# Substitutions in a minibinder against a Roseburia LprI family protein

The target is a lysozyme inhibitor LprI family protein from Roseburia.

Target sequence: MADPQTKEKILTEQRNWIDMKEEVTLLDIGSYEENGSMYPLLQNSYLEEITKNRAYVIANELAKIKGESFVMPEKSAKYGLFVDNQGTGSVYSSLITRQGLEGEDEALISIYREGETKGTFVDNGNGELAFTSDDGSVKGTIKINGWDGASFKVTETSGEAVFSAGEEVNFPFAF

Starting binder sequence: QNEEIYEKFFEYMILEAEVDLLIAIMLGLTSEELRSIFKEMMGKDFRLFRYLDDDDAYNLEERLLEVYEEFIEEYEEDN

In silico complex, binder last:
């Protein structure tokens, strides 16, 4: 039996998730214009995947309320979409780690009021992903914490980098 | 063809409705509140799938409403 504050938090988070899912779909798989006739299948498959993940989160919360055990499935330590929504239904900052069109490990990083960068990463095998932007101007460390979100820390910059060295951003909402 | 795409969308909608049913159980919502959530969810999701043929959209909506009523009936029985 959850108290009223816990119930309101869960309901608010679910509504935020519902409001964000269209934007995160566009961020990760792009638009109809970019994908053509493949888009409906890509969109539906993506929506199903993130909805399944959301179902695990909700089932886990229900188990906690009932005093029961629930074993969360293992979430990728390498790929995912993570958002800083600042408690709203809007995407403020995002981190996407995925396999690119040619099989490369790529990341897309957007930080609220600063801009965005795209690059590649290497899995160091210790829970850290070493990121380098395509133009080489930003280097950093990505940490994926599974269901608990992700973070990005800028370790080096050069030239007219969009981010500042030493900057760290958290993306607590995992899709 | 389009049949696989539409069936995948239907499966996604049912999965999301099952999530909302779990939330309703957790929060002790009334069946009227749950119906409102199903309608809101359906409206948002059909907007996401904006390339539906009108006849296919109507058929999918009809099928979904039947499933939603089954979920509501079960919810009311279990409260």
């Amino acid at each position: 039996m959850a108290d009223p504050q816990t119930k309101e938090k869960i309901l608010t988070e679910q509504r935020n998730w519902i409001d964000m899912k269209e934007e995160v779909t566009l961020l990760d798989i792009g638009s109809y214009e970019e994908n053509g006739s493949m888009y409906p299948l890509l969109q539906n498959s993506y929506l199903e995947e993130i909805t399944k993940n959301r179902a695990y989160v909700i089932a886990n919360e229900l188990a906690k309320i009932k005093g029961e055990s629930f074993v969360m499935p293992e979430k990728s330590a390498k790929y995912g979409l993570f958002v800083d929504n600042q408690g709203t239904g809007s995407v403020y900052s995002s981190l996407i780690t995925r396999q690119g069109l040619e099989g490369e490990d790529e990341a897309l990083i957007s930080i609220y009021r600063e801009g965005e960068t795209k690059g590649t990463f290497v899995d160091n095998g210790n829970g850290e992903l070493a990121f380098t932007s395509d133009d080489g101007s930003v280097k950093g460390t990505i940490k994926i914490n599974g269901w608990d979100g992700a973070s990005f820390k800028v370790t080096e910059t050069s030239g007219e980098a969009v981010f500042s060295a030493g900057e760290e951003v958290n993306f607590p909402f995992a899709f | 063809q389009n049949e696989e795409i539409y069936e995948k969308f239907f499966e996604y909608m049912i999965l999301e409705a099952e999530v909302d049913l779990l939330i309703a159980i957790m929060l002790g919502l009334t069946s009227e509140e749950l119906r409102s959530i199903f309608k809101e969810m359906m409206g948002k999701d059909f907007r996401l799938f904006r390339y539906l043929d009108d006849d296919d959209a109507y058929n999918l909506e009809e099928r979904l409403l039947e499933v939603y009523e089954e979920f509501i009936e079960e919810y009311e029985e279990d409260n």

All structures and binding outcomes here are computed predictions, and none has been measured.

## Trial 1

What happens when the binder's first helix takes Glu16 to Gln and Val19 to Ile?

Result: A predicted gain over the starting design, so both substitutions are kept. Gln16 replaces a salt bridge to target Lys21 with a hydrogen bond. Ile19, one carbon larger than valine, still touches target Ala55 and also reaches Arg54. Fuller packing may help, though the two effects cannot be separated.

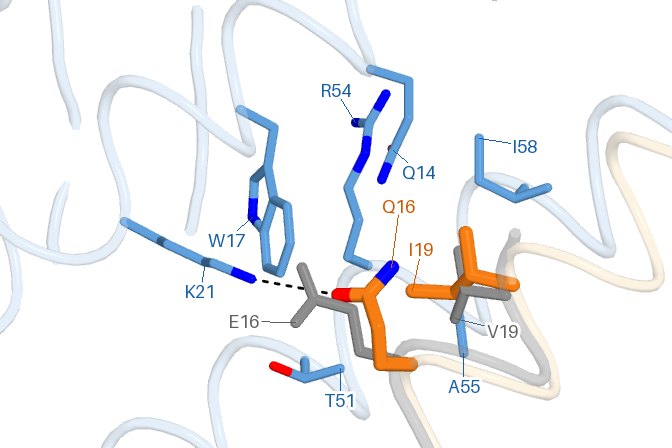
Val19 to Ile and Glu16 to Gln, with old side chains gray, new ones orange and target residues, including Lys21, Arg54 and Ala55, blue. Each close-up shows one of several predicted models, with close polar atoms joined by dashes; the description keeps to bonds found in a majority of the models.

## Trial 2

How does the binder fare with Ile19 to Met and, in its second helix, Leu48 to Ile?

Result: Predicted binding is about level with the best design so far, which stays. The longer Met19 adds target Gln14, Trp17 and Ile58 to its neighbours, while either residue at 48 only grazes target Gln43 and Leu47. A wider reach need not improve a design.

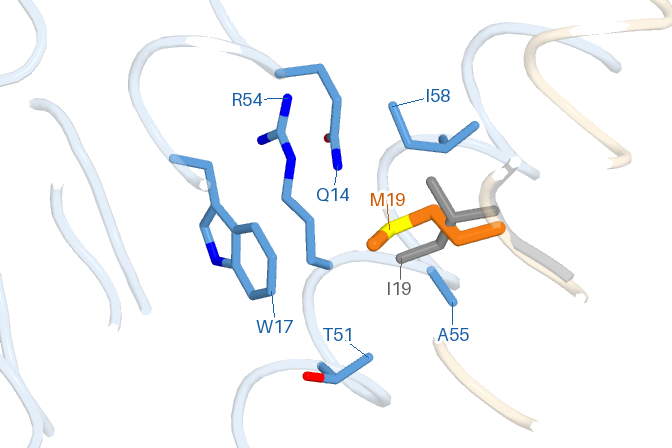
Ile19 to Met among target Gln14, Trp17, Arg54, Ala55 and Ile58.

## Trial 3

What does Tyr12 to Ile do in the binder's first helix?

Result: It brings a large predicted gain and is carried forward. Tyr12 hydrogen-bonds to target Lys21 and lies against Leu47, Glu48 and Thr51, whereas Ile12 sits against target Asn44, Leu47 and Glu48. Elsewhere, binder Ile19 reaches target Ile58, and binder Glu40 pairs with target Arg15. A compact hydrophobic side chain may let the helices settle better than the bulky ring allows.

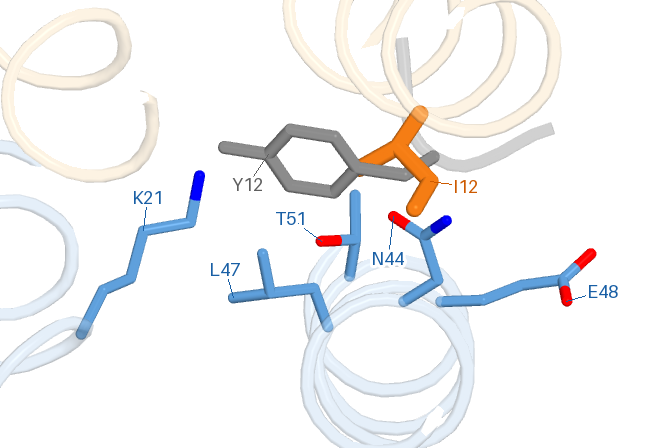
Tyr12 to Ile beside target Lys21, Asn44, Leu47, Glu48 and Thr51.

## Trial 4

What follows from exchanging isomers in the binder, Ile19 to Leu?

Result: A predicted loss, so Ile19 stays. Both touch target Arg54, Ala55 and Ile58, so their immediate partners do not explain it. Other contacts disappear, including binder Leu22 with target Ile58 and binder Met26 with target Glu61, suggesting that leucine's shape alters how the helix sits.

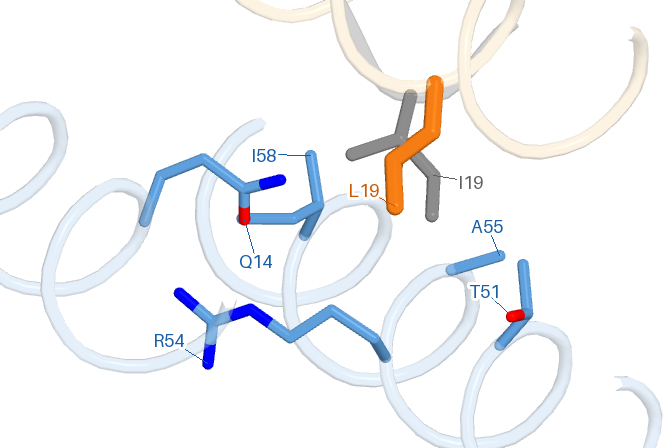
Ile19 to Leu against target Arg54, Ala55 and Ile58.

## Trial 5

How do Ile5 to Leu and Lys8 to Trp, early in the first helix, affect the binder?

Result: The pair gives a predicted loss and is dropped. Leu5 preserves the contacts with target Pro40, Leu41 and Asn44. Trp8 spreads onto target Leu41 and Ser45 but gives up lysine's salt bridge to Glu48. The lost charge pair could matter, although neither substitution is tested alone.

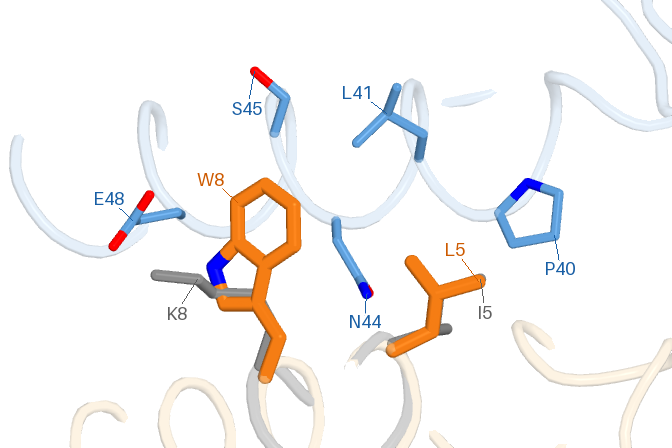
Lys8 to Trp and Ile5 to Leu near target Pro40, Leu41, Asn44, Ser45 and Glu48.

## Trial 6

What comes of Gly28 to Pro in the binder's connecting loop, with Glu40 to Gln in its second helix?

Result: A predicted gain makes this the best design so far. Where glycine has no steady partner, Pro28 touches target Met1 and forms a backbone hydrogen bond to Lys7. Gln40 trades a salt bridge with target Arg15 for hydrogen bonds to Arg15 and Asp19, and rests against Ile18. Proline may stiffen the loop, and a neutral amide may suit a patch bearing both charges. Either or both could be responsible.

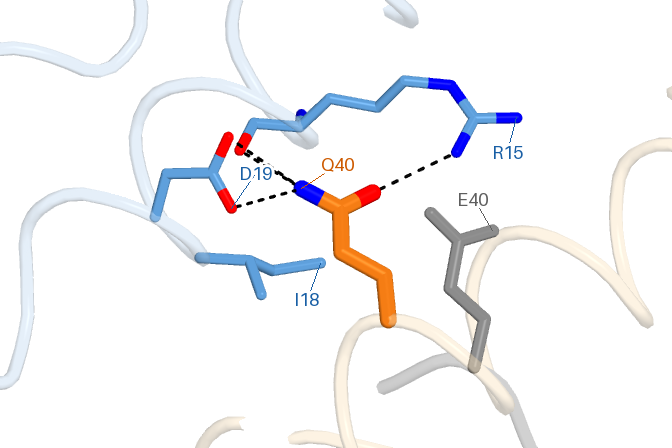
Glu40 to Gln beside target Arg15, Ile18 and Asp19.

## Trial 7

What if the binder takes Ile5 to Gln and Lys44 to Val, one in each helix?

Result: The outcome is a predicted loss, and neither is kept. Gln5 retains target Pro40 but loses Leu41 and the backbone hydrogen bond to Asn44. Val44 stays on target Ile18 and exchanges Asp19 for Lys21. Polar glutamine may cover the hydrophobic patch poorly, but valine could also contribute.

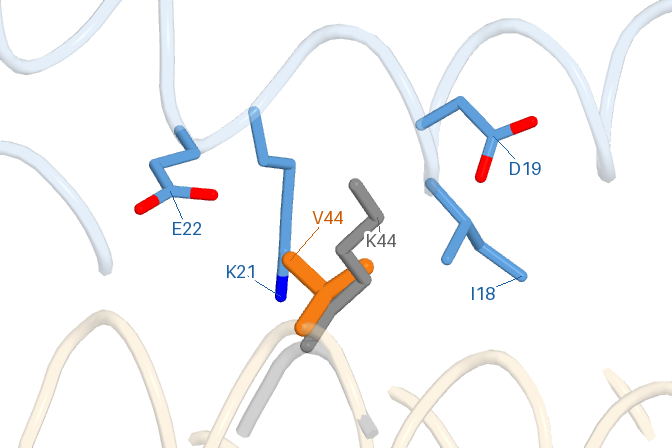
Lys44 to Val near target Ile18, Asp19, Lys21 and Glu22.

## Trial 8

What is the effect of Gln1 to Met at the binder's tip and Ile37 to Leu in its second helix?

Result: Predicted binding hardly moves, and both are set aside. Position 1 has no steady target contact either way. Leu37 keeps target Leu11 and adds Arg15, without evident benefit.

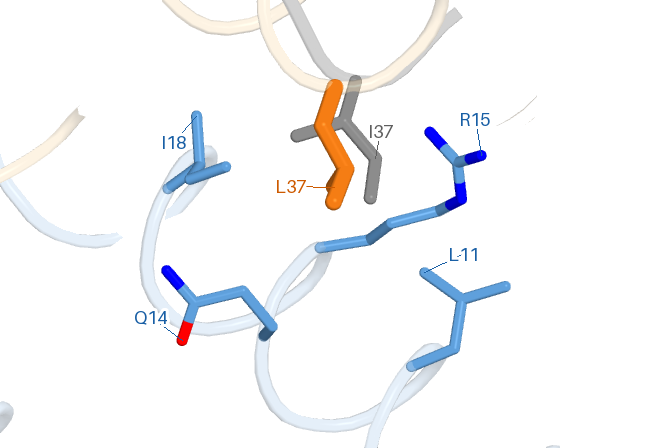
Ile37 to Leu near target Leu11 and Arg15.

## Trial 9

How does the binder respond to Pro28 to Ile in the loop and Met41 to Phe in the second helix?

Result: With a large predicted loss, so both are discarded. Ile28 only brushes target Met1 and Lys7, losing the backbone hydrogen bond. Phe41 extends from target Ile18 to Lys21, which loses its hydrogen bond with binder Gln16. A looser loop, crowding by the ring, or both could account for this.

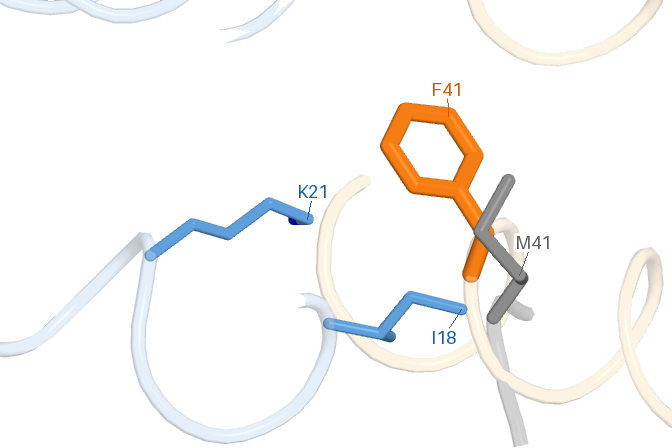
Met41 to Phe beside target Ile18 and Lys21.

## Trial 10

Where do Lys8 to Gln and Leu48 to Met leave the binder?

Result: About where it was in predicted binding, and neither is adopted. Gln8 gives up the salt bridge to target Glu48 and hydrogen-bonds to Asn44. Met48 adds target Lys21 and Thr25 but loses a backbone hydrogen bond to Gln43. These exchanges may offset each other.

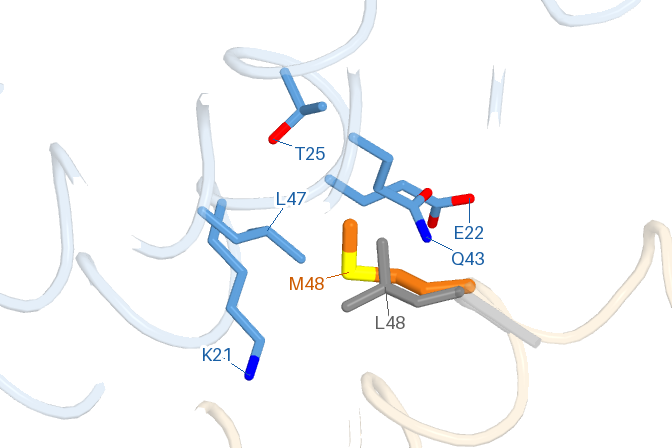
Leu48 to Met among target Lys21, Glu22, Thr25, Gln43 and Leu47.

## Trial 11

What about Phe9 to Lys in the binder's first helix and Arg50 to Tyr in its second?

Result: Neither a predicted gain nor a loss emerges, so the best design so far stands. Lys9 leaves target Leu47 to hydrogen-bond with Gln43 and Asn44. Tyr50 forfeits a salt bridge to target Glu22 but lies against Gln43 and Leu47, perhaps replacing the packing that phenylalanine supplied.

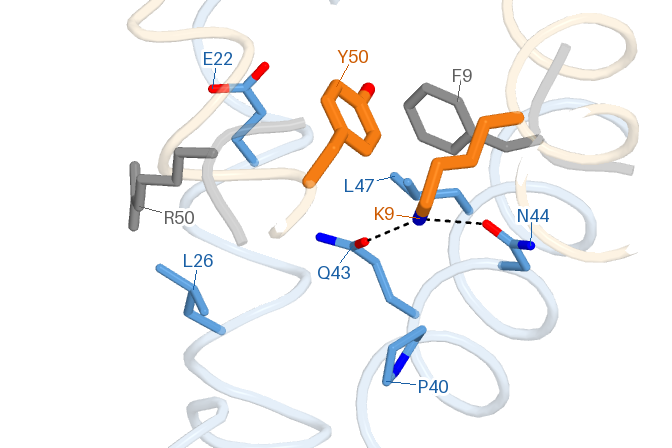
Phe9 to Lys and Arg50 to Tyr near target Glu22, Gln43, Asn44 and Leu47.

## Trial 12

What happens when the binder combines Ile37 to Leu with Lys44 to Val?

Result: The prediction is essentially unchanged, and the pair is left out. Leu37 again adds target Arg15, and Val44 again swaps target Asp19 for Lys21. Valine's tolerance here hints that Ile5 to Gln drives the loss in trial 7.

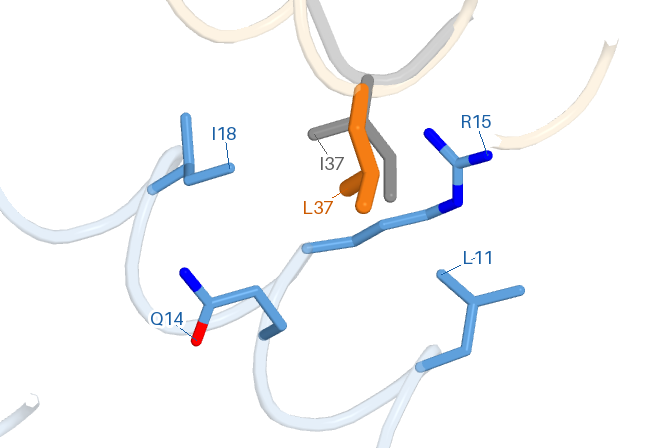
Ile37 to Leu with target Leu11, Gln14, Arg15 and Ile18.

## Trial 13

How do Phe9 to Pro and Asp45 to Glu, one in each binder helix, turn out?

Result: Predicted binding holds steady, and neither is retained. Pro9 loses target Leu47 and only skims Asn44, while Glu45 lacks aspartate's salt bridge to target Lys21. A new salt bridge between binder Lys44 and target Asp19 may compensate. Proline usually disrupts helices, and the contacts do not explain its tolerance here.

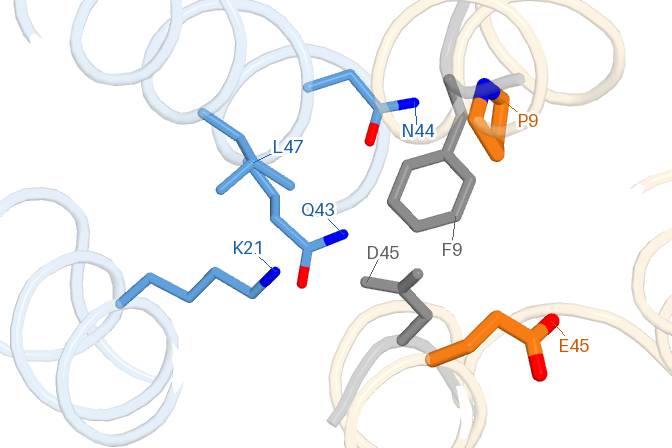
Phe9 to Pro and Asp45 to Glu near target Lys21, Gln43, Asn44 and Leu47.

## Trial 14

What do Ile12 to His and Leu27 to Gln do in the binder's first helix?

Result: They produce a large predicted loss and are rejected. In the best design so far, Ile12 meets target Asn44, Leu47 and Glu48, while Leu27 touches target Lys7 and Ile10 and shares a backbone hydrogen bond with Ala2. The variant cannot be placed reliably on the target, so its contacts are unknown. Making both hydrophobic positions polar plausibly undermines packing.

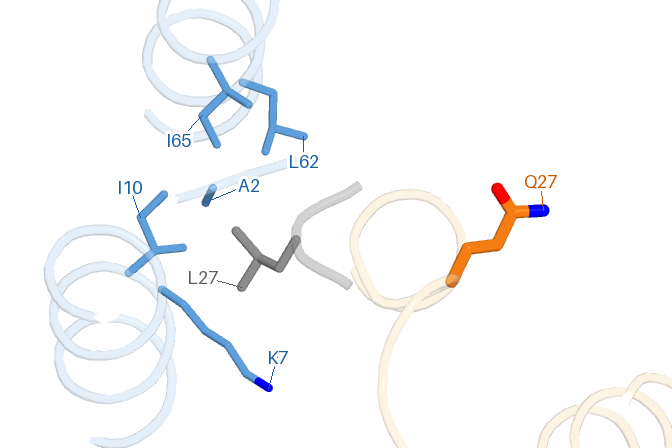
Leu27 to Gln, overlaid on the earlier design's pose, near target Ala2, Lys7 and Ile10.

## Trial 15

What changes with Met13 to Thr in the binder's first helix and Lys44 to Glu in its second?

Result: Little in predicted binding, so neither is taken up. Met13 has only marginal contact with target Lys21 and Leu47, and Thr13 has no steady partner. Glu44 keeps lysine's packing against target Ile18 and Asp19 despite the like charges of Asp19 and Glu22, suggesting that charge matters little at this position.

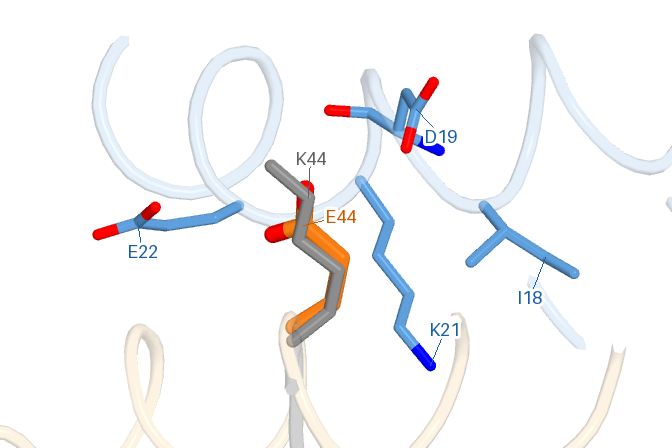
Lys44 to Glu beside target Ile18, Asp19, Lys21 and Glu22.

## The best design overall

The design from trial 6 shows a large predicted gain over the start, with a confidently modelled interface. It carries Tyr12 to Ile, Glu16 to Gln, Val19 to Ile, Gly28 to Pro and Glu40 to Gln.

Final binder sequence: QNEEIYEKFFEIMILQAEIDLLIAIMLPLTSEELRSIFKQMMGKDFRLFRYLDDDDAYNLEERLLEVYEEFIEEYEEDN

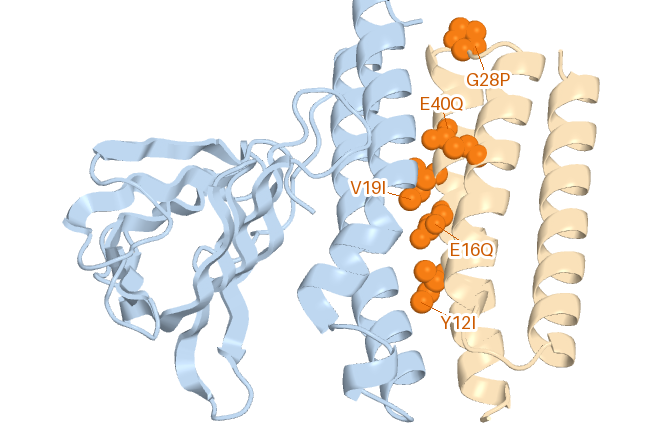
The final complex, with the target pale blue, the binder pale orange and side chains that differ from the start as orange spheres.

## What does this target want from a binder?

The predictions favor aliphatic side chains along the binder's first helix: Ile5 on target Pro40 and Leu41, Ile12 on target Leu47, Ile19 on target Ala55 and Ile58, and Leu27 on target Ile10. The clearest evidence, from single substitutions, is for isoleucine over tyrosine at 12 and over leucine at 19.

Paired substitutions support hydrogen-bonding amides, with binder Gln16 facing target Lys21 and binder Gln40 facing target Arg15 and Asp19, along with proline at loop position 28. Binder positions 9, 37, 44 and 48 appear more permissive.

The predictions argue against polar replacements at binder positions 5, 12 and 27, large rings at 8 and 41, and isoleucine at 28, though each is tested only alongside another substitution. They seem to reward a fitting shape more than extra contacts.